# A minibinder on a DUF961 domain-containing protein: notes on successive edits

## The surface and the starting design

The surface covered here belongs to a DUF961 domain-containing protein. It is mixed: greasy side chains from several strands and a short helix lie among acidic residues, and loops at the edges offer exposed backbone. The binder is a 78-residue minibinder that meets this surface with a loop near its start, its second and third strands, and one face of its first helix. The binding effects described here are all computed from modelled structures; none has been measured.

Target sequence: MYKVVAIKNYEFTRDIIVESQNSKQQYTAFDDSDLIGNDQFSFVKEQEIYDCKLGILGEANPSGETFDVLSKEKVGKMNLLKVSNSDGDNFYLPATADIKIGSQIKLNVKRYDLLSVNNIINDRTL

Starting binder sequence: NVYVEVYPLSKPAKYPTILAIIYVEYGGKELKIPQQYSFEKFGVKTVEDFFEKKDEIKKQFDPLLKKIKKKVDKKLNQ

Structure prediction before any mutation:
Amino acid sequence: MYKVVAIKNYEFTRDIIVESQNSKQQYTAFDDSDLIGNDQFSFVKEQEIYDCKLGILGEANPSGETFDVLSKEKVGKMNLLKVSNSDGDNFYLPATADIKIGSQIKLNVKRYDLLSVNNIINDRTL
Amino acid sequence: NVYVEVYPLSKPAKYPTILAIIYVEYGGKELKIPQQYSFEKFGVKTVEDFFEKKDEIKKQFDPLLKKIKKKVDKKLNQ
Repeated sequence: MYKVVAIKNYEFTRDIIVESQNSKQQYTAFDDSDLIGNDQFSFVKEQEIYDCKLGILGEANPSGETFDVLSKEKVGKMNLLKVSNSDGDNFYLPATADIKIGSQIKLNVKRYDLLSVNNIINDRTL
Repeated sequence: NVYVEVYPLSKPAKYPTILAIIYVEYGGKELKIPQQYSFEKFGVKTVEDFFEKKDEIKKQFDPLLKKIKKKVDKKLNQ
């Protein structure tokens, strides 16, 4: 569960700053649903708490942040890996066969993405 | 003008993915929207296979690029 603490609007996209209600860590979630999606996150408001799924745009890097690989999960049509960071917050990556459940991956995180809110999905499948 | 460039992210090779950067050009401005996909999504196994299939991969974005173009044009006319 994440509390929306701020929304920063840009011309075609927005940054939604969320706070994990478990860890109290904050993440800037990139929301491109108004451009590449179907405007499905327009109901999201500041100070509200939602069930959010966050994606990671990132590259494997030995000096990167460590994530535990928990499971494979299909989100809409997207085949993803569910991972957790050191604070116990969950994130999603593109699934690959080379990464085993129960292993660790080190990522240089470039961006967090807002994939879903209350099971409403910005499905990035082409 | 809306177009895409695609790149392999394979170093180190343990997490090979495709970086797709969607470029949106409007009113003398440029917006870059990176997206990340697994090699498996496009039936790609190696970096060499990626370069062989690069044009086919880019073509799969055409419906999305058209959708984005429509949304940008609509917003600029408001």

In the starting model, the binder's Y15, in a loop, sits among target residues L93, T96, I99, I105 and L107. On binder strand 3, I33 meets target F30 and L35, P34 lies against L57 and R111, and K29 forms a salt bridge with E11. The binder's helix 1 contributes I68, against target L35 and I36, and three lysines, K67, K71 and K75, whose side chains hydrogen-bond to target backbone. Binder F42 and F61 both rest on target L126.

Each mutant below is made on the best design so far, called the reference. At first, that is the starting design.

## Y15D

Versus the reference, the Y15D mutant is probably the weaker binder, so the reference stays as it is. Y15 lies in the binder's early loop, where its ring touches target L93, T96, I99, I105 and L107, and its side chain hydrogen-bonds to the backbone of P94. D15 keeps contact only with T96 and I99, and gains a hydrogen bond to T96. The likely reason is that a small, charged side chain cannot replace a large aromatic one against a mostly greasy patch.

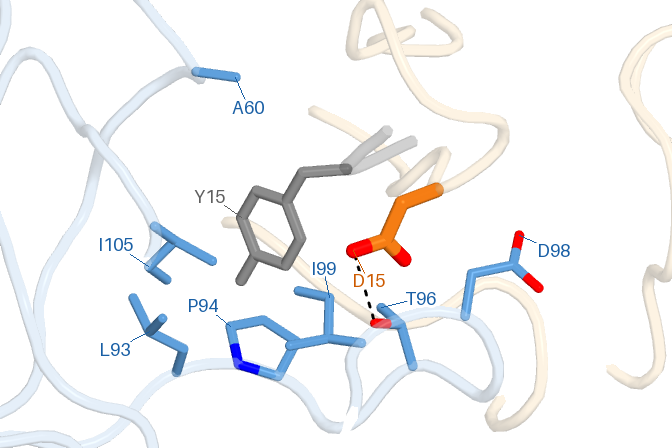
Close-up of the binder edit Y15D, with the old side chain in gray, the new one in orange and target residues A60, L93, P94, T96, D98, I99 and I105 in blue. Here and below, any dashes link polar atoms that lie close in one sampled model; the discussion ignores those that don't recur across predictions.

## Q35K

The binder is altered by Q35K, and its predicted grip on the target is thereby tightened. The edit is carried forward into the reference. Residue 35 sits on binder strand 3. Q35 hydrogen-bonds to target D32 and packs against R124; K35 keeps the R124 contact and turns the D32 interaction into a salt bridge. Pairing opposite charges may help, but the new lysine also sits close to the positive charges of target R111 and R124, so the contacts point both ways.

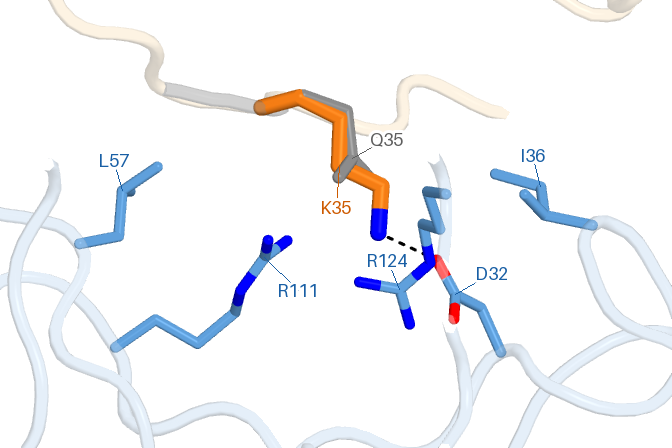
Close-up of the binder edit Q35K, with target residues D32, I36, L57, R111 and R124.

## Y15G and L19N

Against the target, the mutant carrying Y15G and L19N is predicted to perform worse than the reference, which is kept. In the reference, Y15 now touches target A60 as well as L93, T96, I99, I105 and L107. G15 has no side chain to fill that space and only grazes T96, D98 and I99. On binder strand 2, L19 makes a slight contact with target L57, and N19 makes none that lasts. The loss of the large ring is the likelier cause, though the two edits are not separated here.

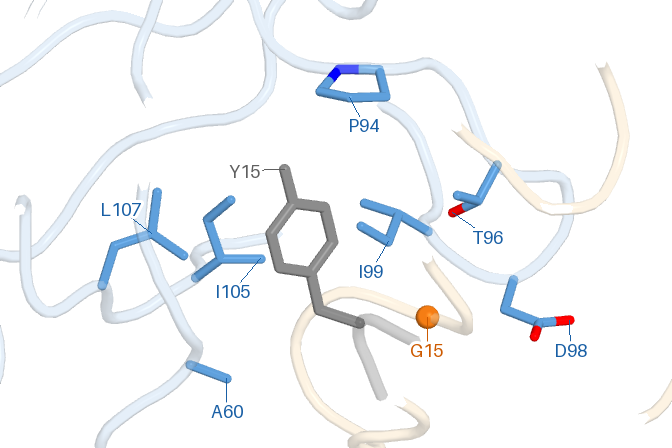
Close-up of the binder edit Y15G, with target residues A60, P94, T96, D98, I99, I105 and L107.

## K35L

It would seem that K35L leaves the predicted affinity for the target where it was. The reference keeps K35. The lysine's salt bridge with target D32 disappears, and so does its closeness to the positive charges of R111 and R124, while L35 still packs against R124. One inference is that losing a favorable charge pair and losing nearby repulsion roughly cancel. Either way, the salt bridge alone cannot account for the predicted gain from Q35K.

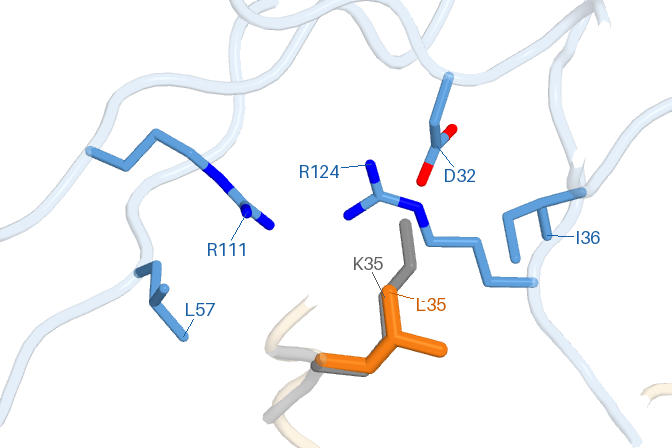
Close-up of the binder edit K35L, with target residues D32, I36, L57, R111 and R124.

## Y15I and Y37F

Introduced into the binder together, Y15I and Y37F give a predicted affinity that is compromised, and neither edit is kept. Y15 spans six target residues, from A60 to L107, whereas I15 packs only on I99. On binder strand 3, Y37 packs on target L126; F37 loses that contact and just brushes P94. Isoleucine is greasy but smaller than tyrosine and not aromatic, which probably explains the shrunken contact at position 15. How much Y37F adds to the loss is unknown.

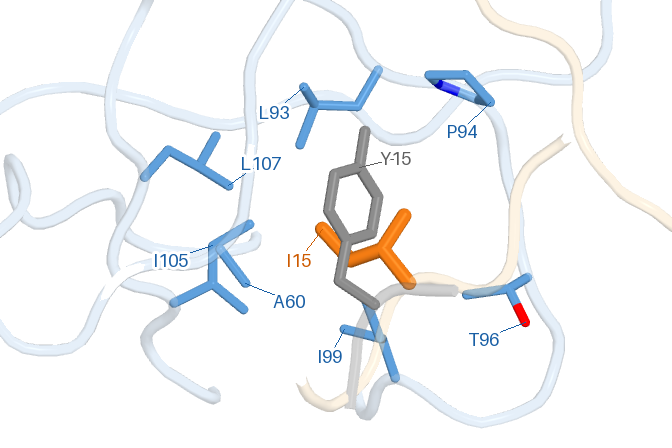
Close-up of the binder edit Y15I, with target residues A60, L93, P94, T96, I99, I105 and L107.

## K35R, F42V and I68K

Versus the reference, the mutant with K35R, F42V and I68K is probably a far weaker binder, and the reference stands. In the reference, K35 pairs with target D32, F42 rests on L126 from a loop, and I68 packs on L35 and I36 from helix 1. The prediction does not settle on a reliable placement for this mutant, so its new contacts cannot be read. Putting a charge where I68 meets two greasy residues, and shrinking F42, are both plausible costs, but the blame cannot be divided among the three edits.

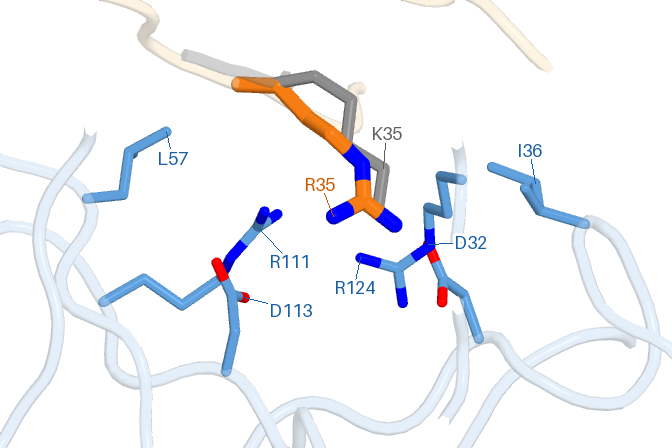
Close-up of the binder edit K35R, the mutant laid onto the earlier design's pose, with target residues D32, I36, L57, R111, D113 and R124.

## K11R and L31A

The binder is altered by K11R and L31A, and its predicted grip on the target is thereby loosened. The reference is unchanged. L31, on binder strand 3, packs against target F12, while A31 only grazes it. K11, in the early loop, has a slight contact with A60 that R11 does not hold. The smaller alanine offers less greasy surface to F12, which is a reasonable explanation, although K11R is not tested separately.

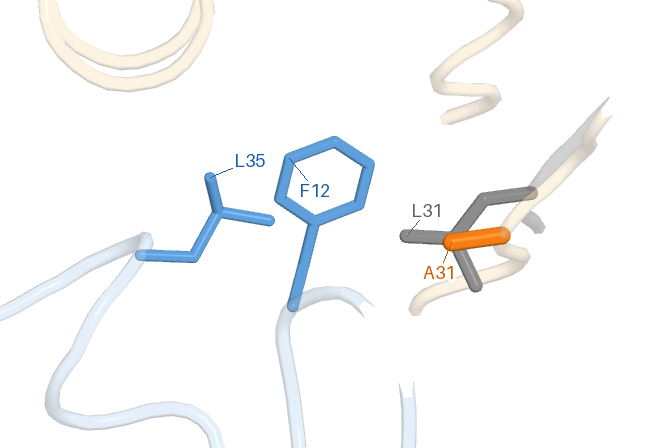
Close-up of the binder edit L31A, with target residues F12 and L35.

## L19A

Against the target, the L19A mutant is predicted to perform on a par with the reference, which keeps L19. This strand 2 residue has only a slight contact with target L57, and A19 has no steady one. With so little contact to lose, a smaller side chain probably costs little. This also makes it less likely that the missing leucine was what hurt the earlier mutant with Y15G and L19N, though asparagine is not alanine.

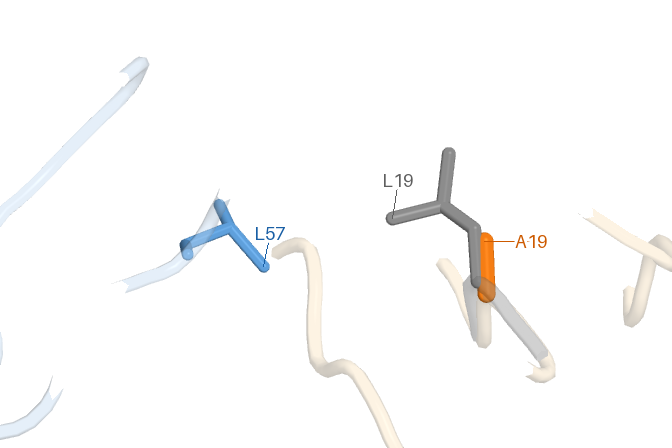
Close-up of the binder edit L19A, with target residue L57.

## I68Y

It would seem that I68Y leaves the predicted affinity where it was, and I68 remains in the reference. From binder helix 1, I68 packs on target L35 and I36. Y68 keeps L35, gives up I36 and gains a hydrogen bond to D32. Tyrosine is both aromatic and polar, so it can plausibly trade some greasy contact for a polar one at no net cost.

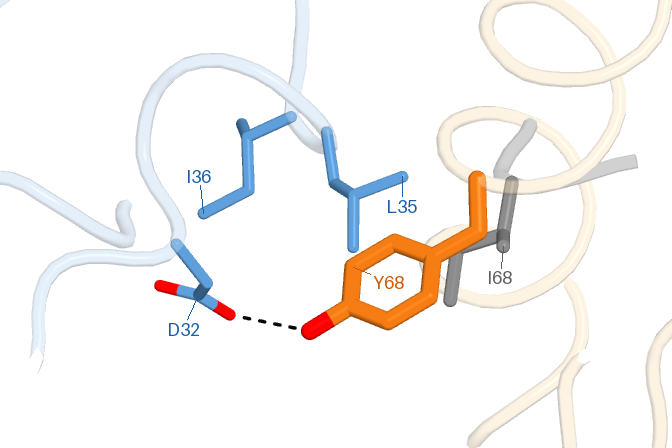
Close-up of the binder edit I68Y, with target residues D32, L35 and I36.

## P34I, E40D and K71L

Introduced together, P34I, E40D and K71L give a predicted affinity that is conserved; none of them is carried forward. On binder strand 3, I34 still packs on target L57 and keeps the backbone hydrogen bond to R111, but no longer packs on R111. In the next loop, E40 holds T96 and the backbone of A97, while D40 only grazes that stretch. On helix 1, L71 keeps its contact with L35 but loses the lysine's hydrogen bonds to the backbone of D34 and G37. The contacts alone do not explain why these losses leave the prediction level.

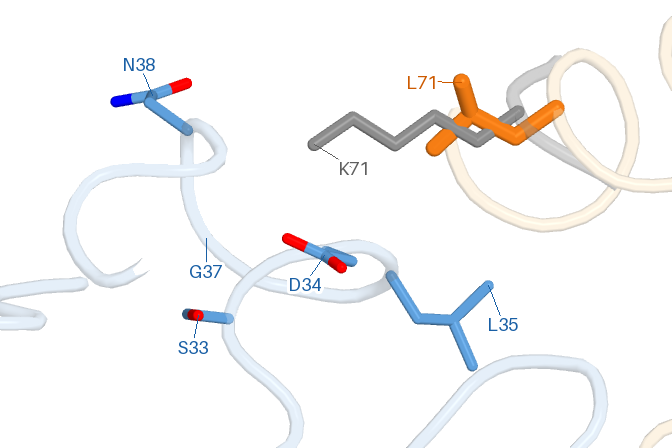
Close-up of the binder edit K71L, with target residues S33, D34, L35, G37 and N38.

## P34S

Versus the reference, the P34S mutant is probably an equally good binder, and the reference keeps P34. The proline packs on target L57 and R111, and S34 loses both of those contacts. What survives is the hydrogen bond from the binder's own backbone to R111. Because that bond does not depend on the side chain, its survival may help to explain the level result.

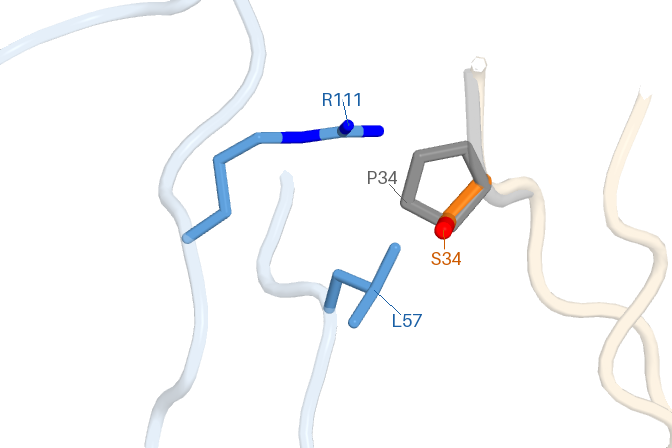
Close-up of the binder edit P34S, with target residues L57 and R111.

## K11I and E40M

The binder is altered by K11I and E40M, and its predicted grip on the target is thereby greatly loosened. Neither edit is kept. I11 brushes target A60 much as K11 does. E40 hydrogen-bonds to T96 and to the backbone of A97, and M40 makes no steady contact with the target at all. Methionine's side chain cannot make the hydrogen bonds that glutamate makes here, a likely part of the loss, but the pair is never split.

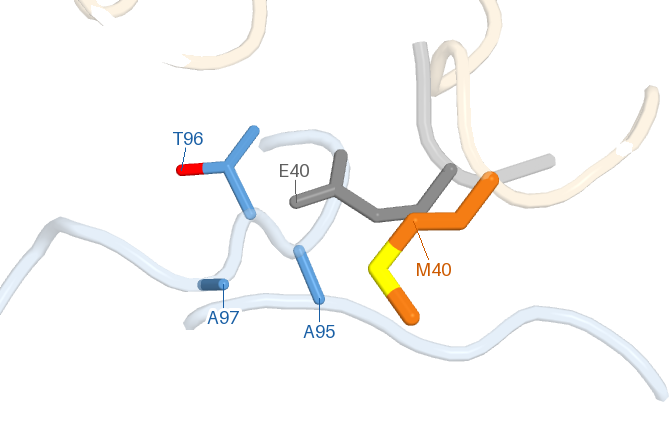
Close-up of the binder edit E40M, with target residues A95, T96 and A97.

## S38D

Against the target, the S38D mutant is predicted to perform far worse than the reference, which keeps S38. This residue, on binder strand 3, hydrogen-bonds through its side chain to the backbone of target A95. D38 loses that bond and only skims N79, P94 and A95, and Y15 also loses its contacts with L93 and L107. Aspartate is larger than serine and carries a negative charge, and this spot probably tolerates one or both of those changes poorly.

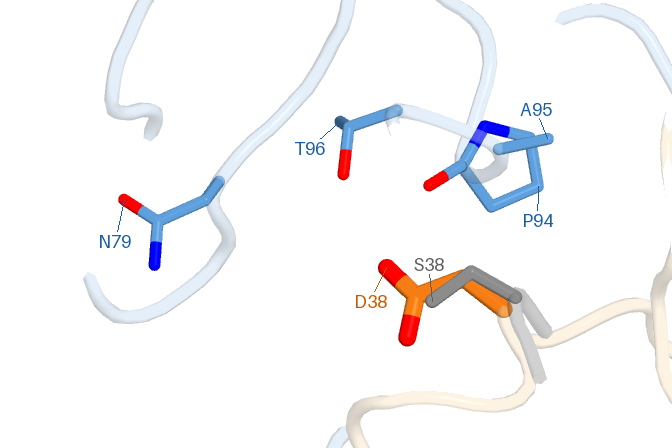
Close-up of the binder edit S38D, with target residues N79, P94, A95 and T96.

## P16V and Y26H

It would seem that P16V and Y26H together leave the predicted affinity for the target lower, so the reference is unchanged. Y26, on binder strand 2, hydrogen-bonds to target E11 and packs on both E11 and F12. H26 keeps the hydrogen bond and the F12 contact but no longer packs on E11. P16, in the early loop, has only a faint contact with D98, which V16 loses. Histidine's smaller ring may cover less of the target, but the result belongs to the pair.

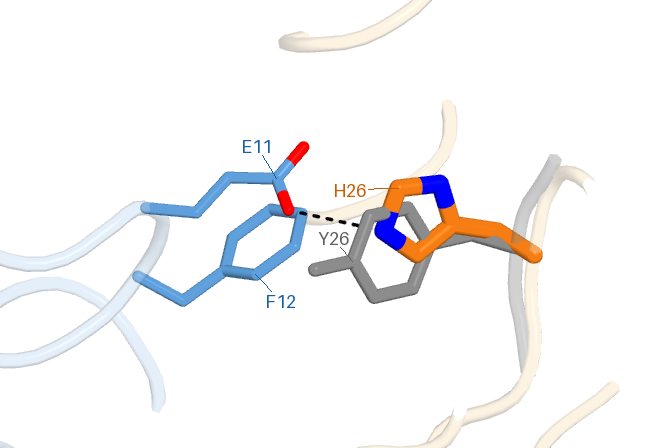
Close-up of the binder edit Y26H, with target residues E11 and F12.

## L9Q and A13S

Introduced into the binder, L9Q and A13S give a predicted affinity that is improved, and both are carried forward. On binder strand 1, L9 packs on target E59, a mismatch of greasy against charged. Q9 hydrogen-bonds to E59 instead, a better match in polarity and a likely source of the gain. S13, in the early loop, grazes A60 just as A13 does. With the edits made together, the share of each remains open.

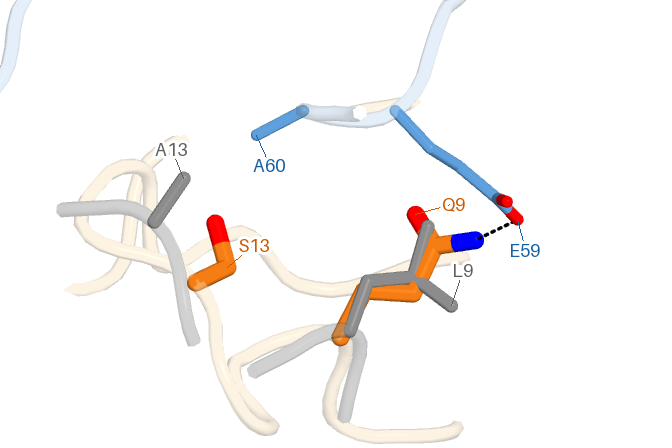
Close-up of the binder edits L9Q and A13S, with target residues E59 and A60.

## I33L, E40Q and L64H

Versus the reference, the mutant with I33L, E40Q and L64H is probably a far weaker binder, and all three edits are dropped. On binder strand 3, L33 keeps the contacts of I33 with target F30 and I36. Q40 still packs on T96 but loses the hydrogen bond to the backbone of A97. On helix 1, L64 packs on I36, whereas H64 moves to L126. Replacing a greasy leucine with a more polar histidine could well hurt, but no single edit can be held responsible.

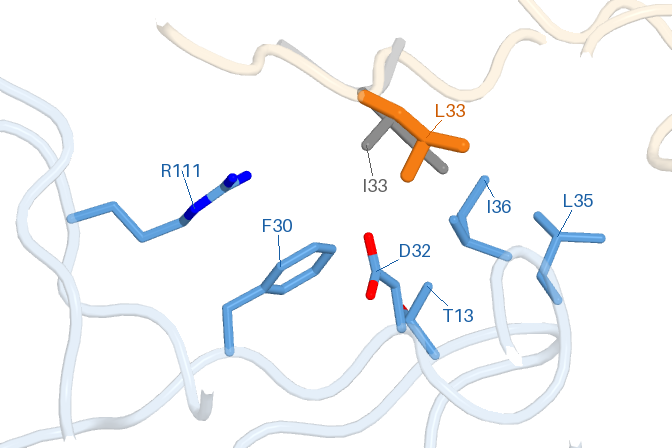
Close-up of the binder edit I33L, with target residues T13, F30, D32, L35, I36 and R111.

## P16K, P34A and V47A

The binder is altered by P16K, P34A and V47A, and its predicted grip on the target is thereby tightened. All three edits enter the reference. K16 touches target T96 and D98 as faintly as P16 did. A34 gives up the proline's packing on L57 and R111 but keeps the backbone hydrogen bond to R111. Residue 47, on helix 1, has no steady target contact before or after. Nearby, K14 now packs on D98 and E40 on A97, but the contacts do not show which edit brings the gain.

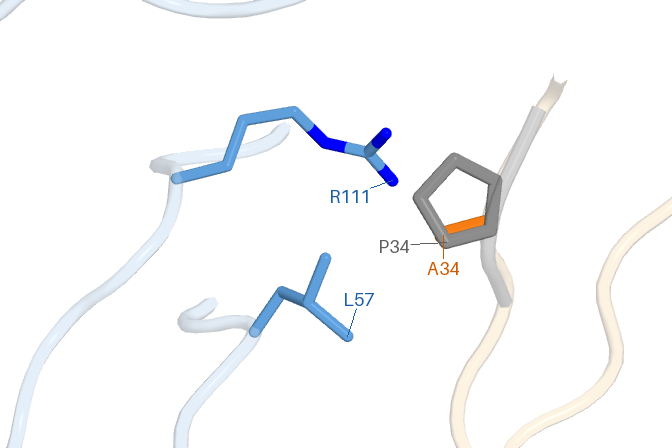
Close-up of the binder edit P34A, with target residues L57 and R111.

## Y15L and K41D

Against the target, the mutant with Y15L and K41D is predicted to perform worse than the reference, and neither edit is kept. L15 still packs on target A60, L93, I99 and L107 and adds E59, but it loses T96 and I105. K41, in a loop, lightly touches T125 and L126, and D41 touches neither. Leucine is greasy but lacks tyrosine's aromatic ring and hydroxyl, which may be why broad contact is not enough here. K41D may also contribute.

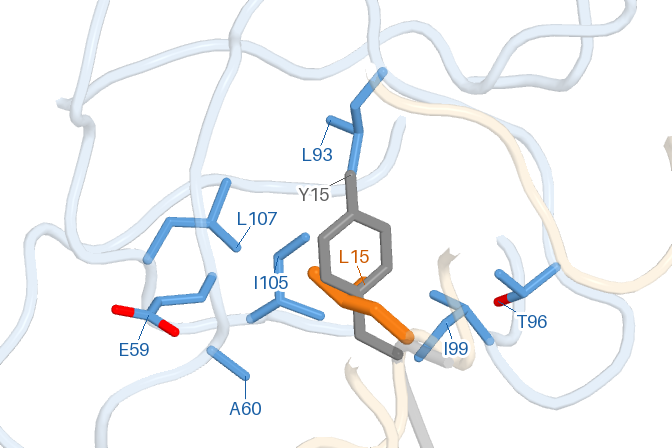
Close-up of the binder edit Y15L, with target residues E59, A60, L93, T96, I99, I105 and L107.

## The final design

The best design overall is the reference formed by P16K, P34A and V47A on top of Q35K, L9Q and A13S. It is predicted to bind far better than the starting design, and its modelled interface is a confident one. Whether it binds in reality is unknown.

Final binder sequence: NVYVEVYPQSKPSKYKTILAIIYVEYGGKELKIAKQYSFEKFGVKTAEDFFEKKDEIKKQFDPLLKKIKKKVDKKLNQ

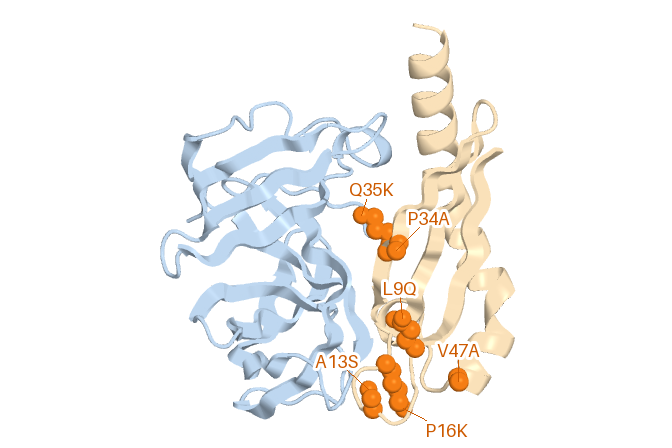
The whole final complex, with the target in pale blue, the binder in pale orange, and the side chains that differ from the start shown as orange spheres.

## What this target wants from a binder

The predictions favor a large aromatic side chain at binder position 15, facing target A60, L93, T96, I99, I105 and L107. Tyrosine outperforms aspartate there in a clean comparison, and mutants with glycine, isoleucine or leucine also fall behind, though each of those carried a second edit.

On binder strand 3, the predictions favor keeping the small, uncharged S38 beside target A95; aspartate alone is enough to cause a large predicted loss. Position 35 is more forgiving. Lysine improves on glutamine, but leucine does as well as lysine, so a salt bridge to D32 is not essential. Position 34 needs no proline: serine matches it, and alanine appears in an improved combination. The backbone hydrogen bond to R111 persists in every version.

Facing target F12, a greasy residue at 31 and tyrosine at 26 look worth keeping, though both were tested only alongside other edits. At position 9, glutamine suits the charged E59 better than leucine seems to, with the same caution. Position 40 is less clear: glutamate reaches T96 and A97, methionine and glutamine appear only in mutants with large predicted losses, and aspartate appears in one that holds level.

On helix 1, position 68 accepts isoleucine or tyrosine against L35, while lysine there appears only in a mutant with a large predicted loss. K67, K71 and K75 reach target backbone in the final model, but K71L, in company, costs nothing overall. Position 19, with its slight contact, tolerates alanine.

In short, the predictions favor filling the greasy pocket around position 15 with an aromatic ring, matching polar side chains to the target's charged residues, and avoiding new negative charge beside A95.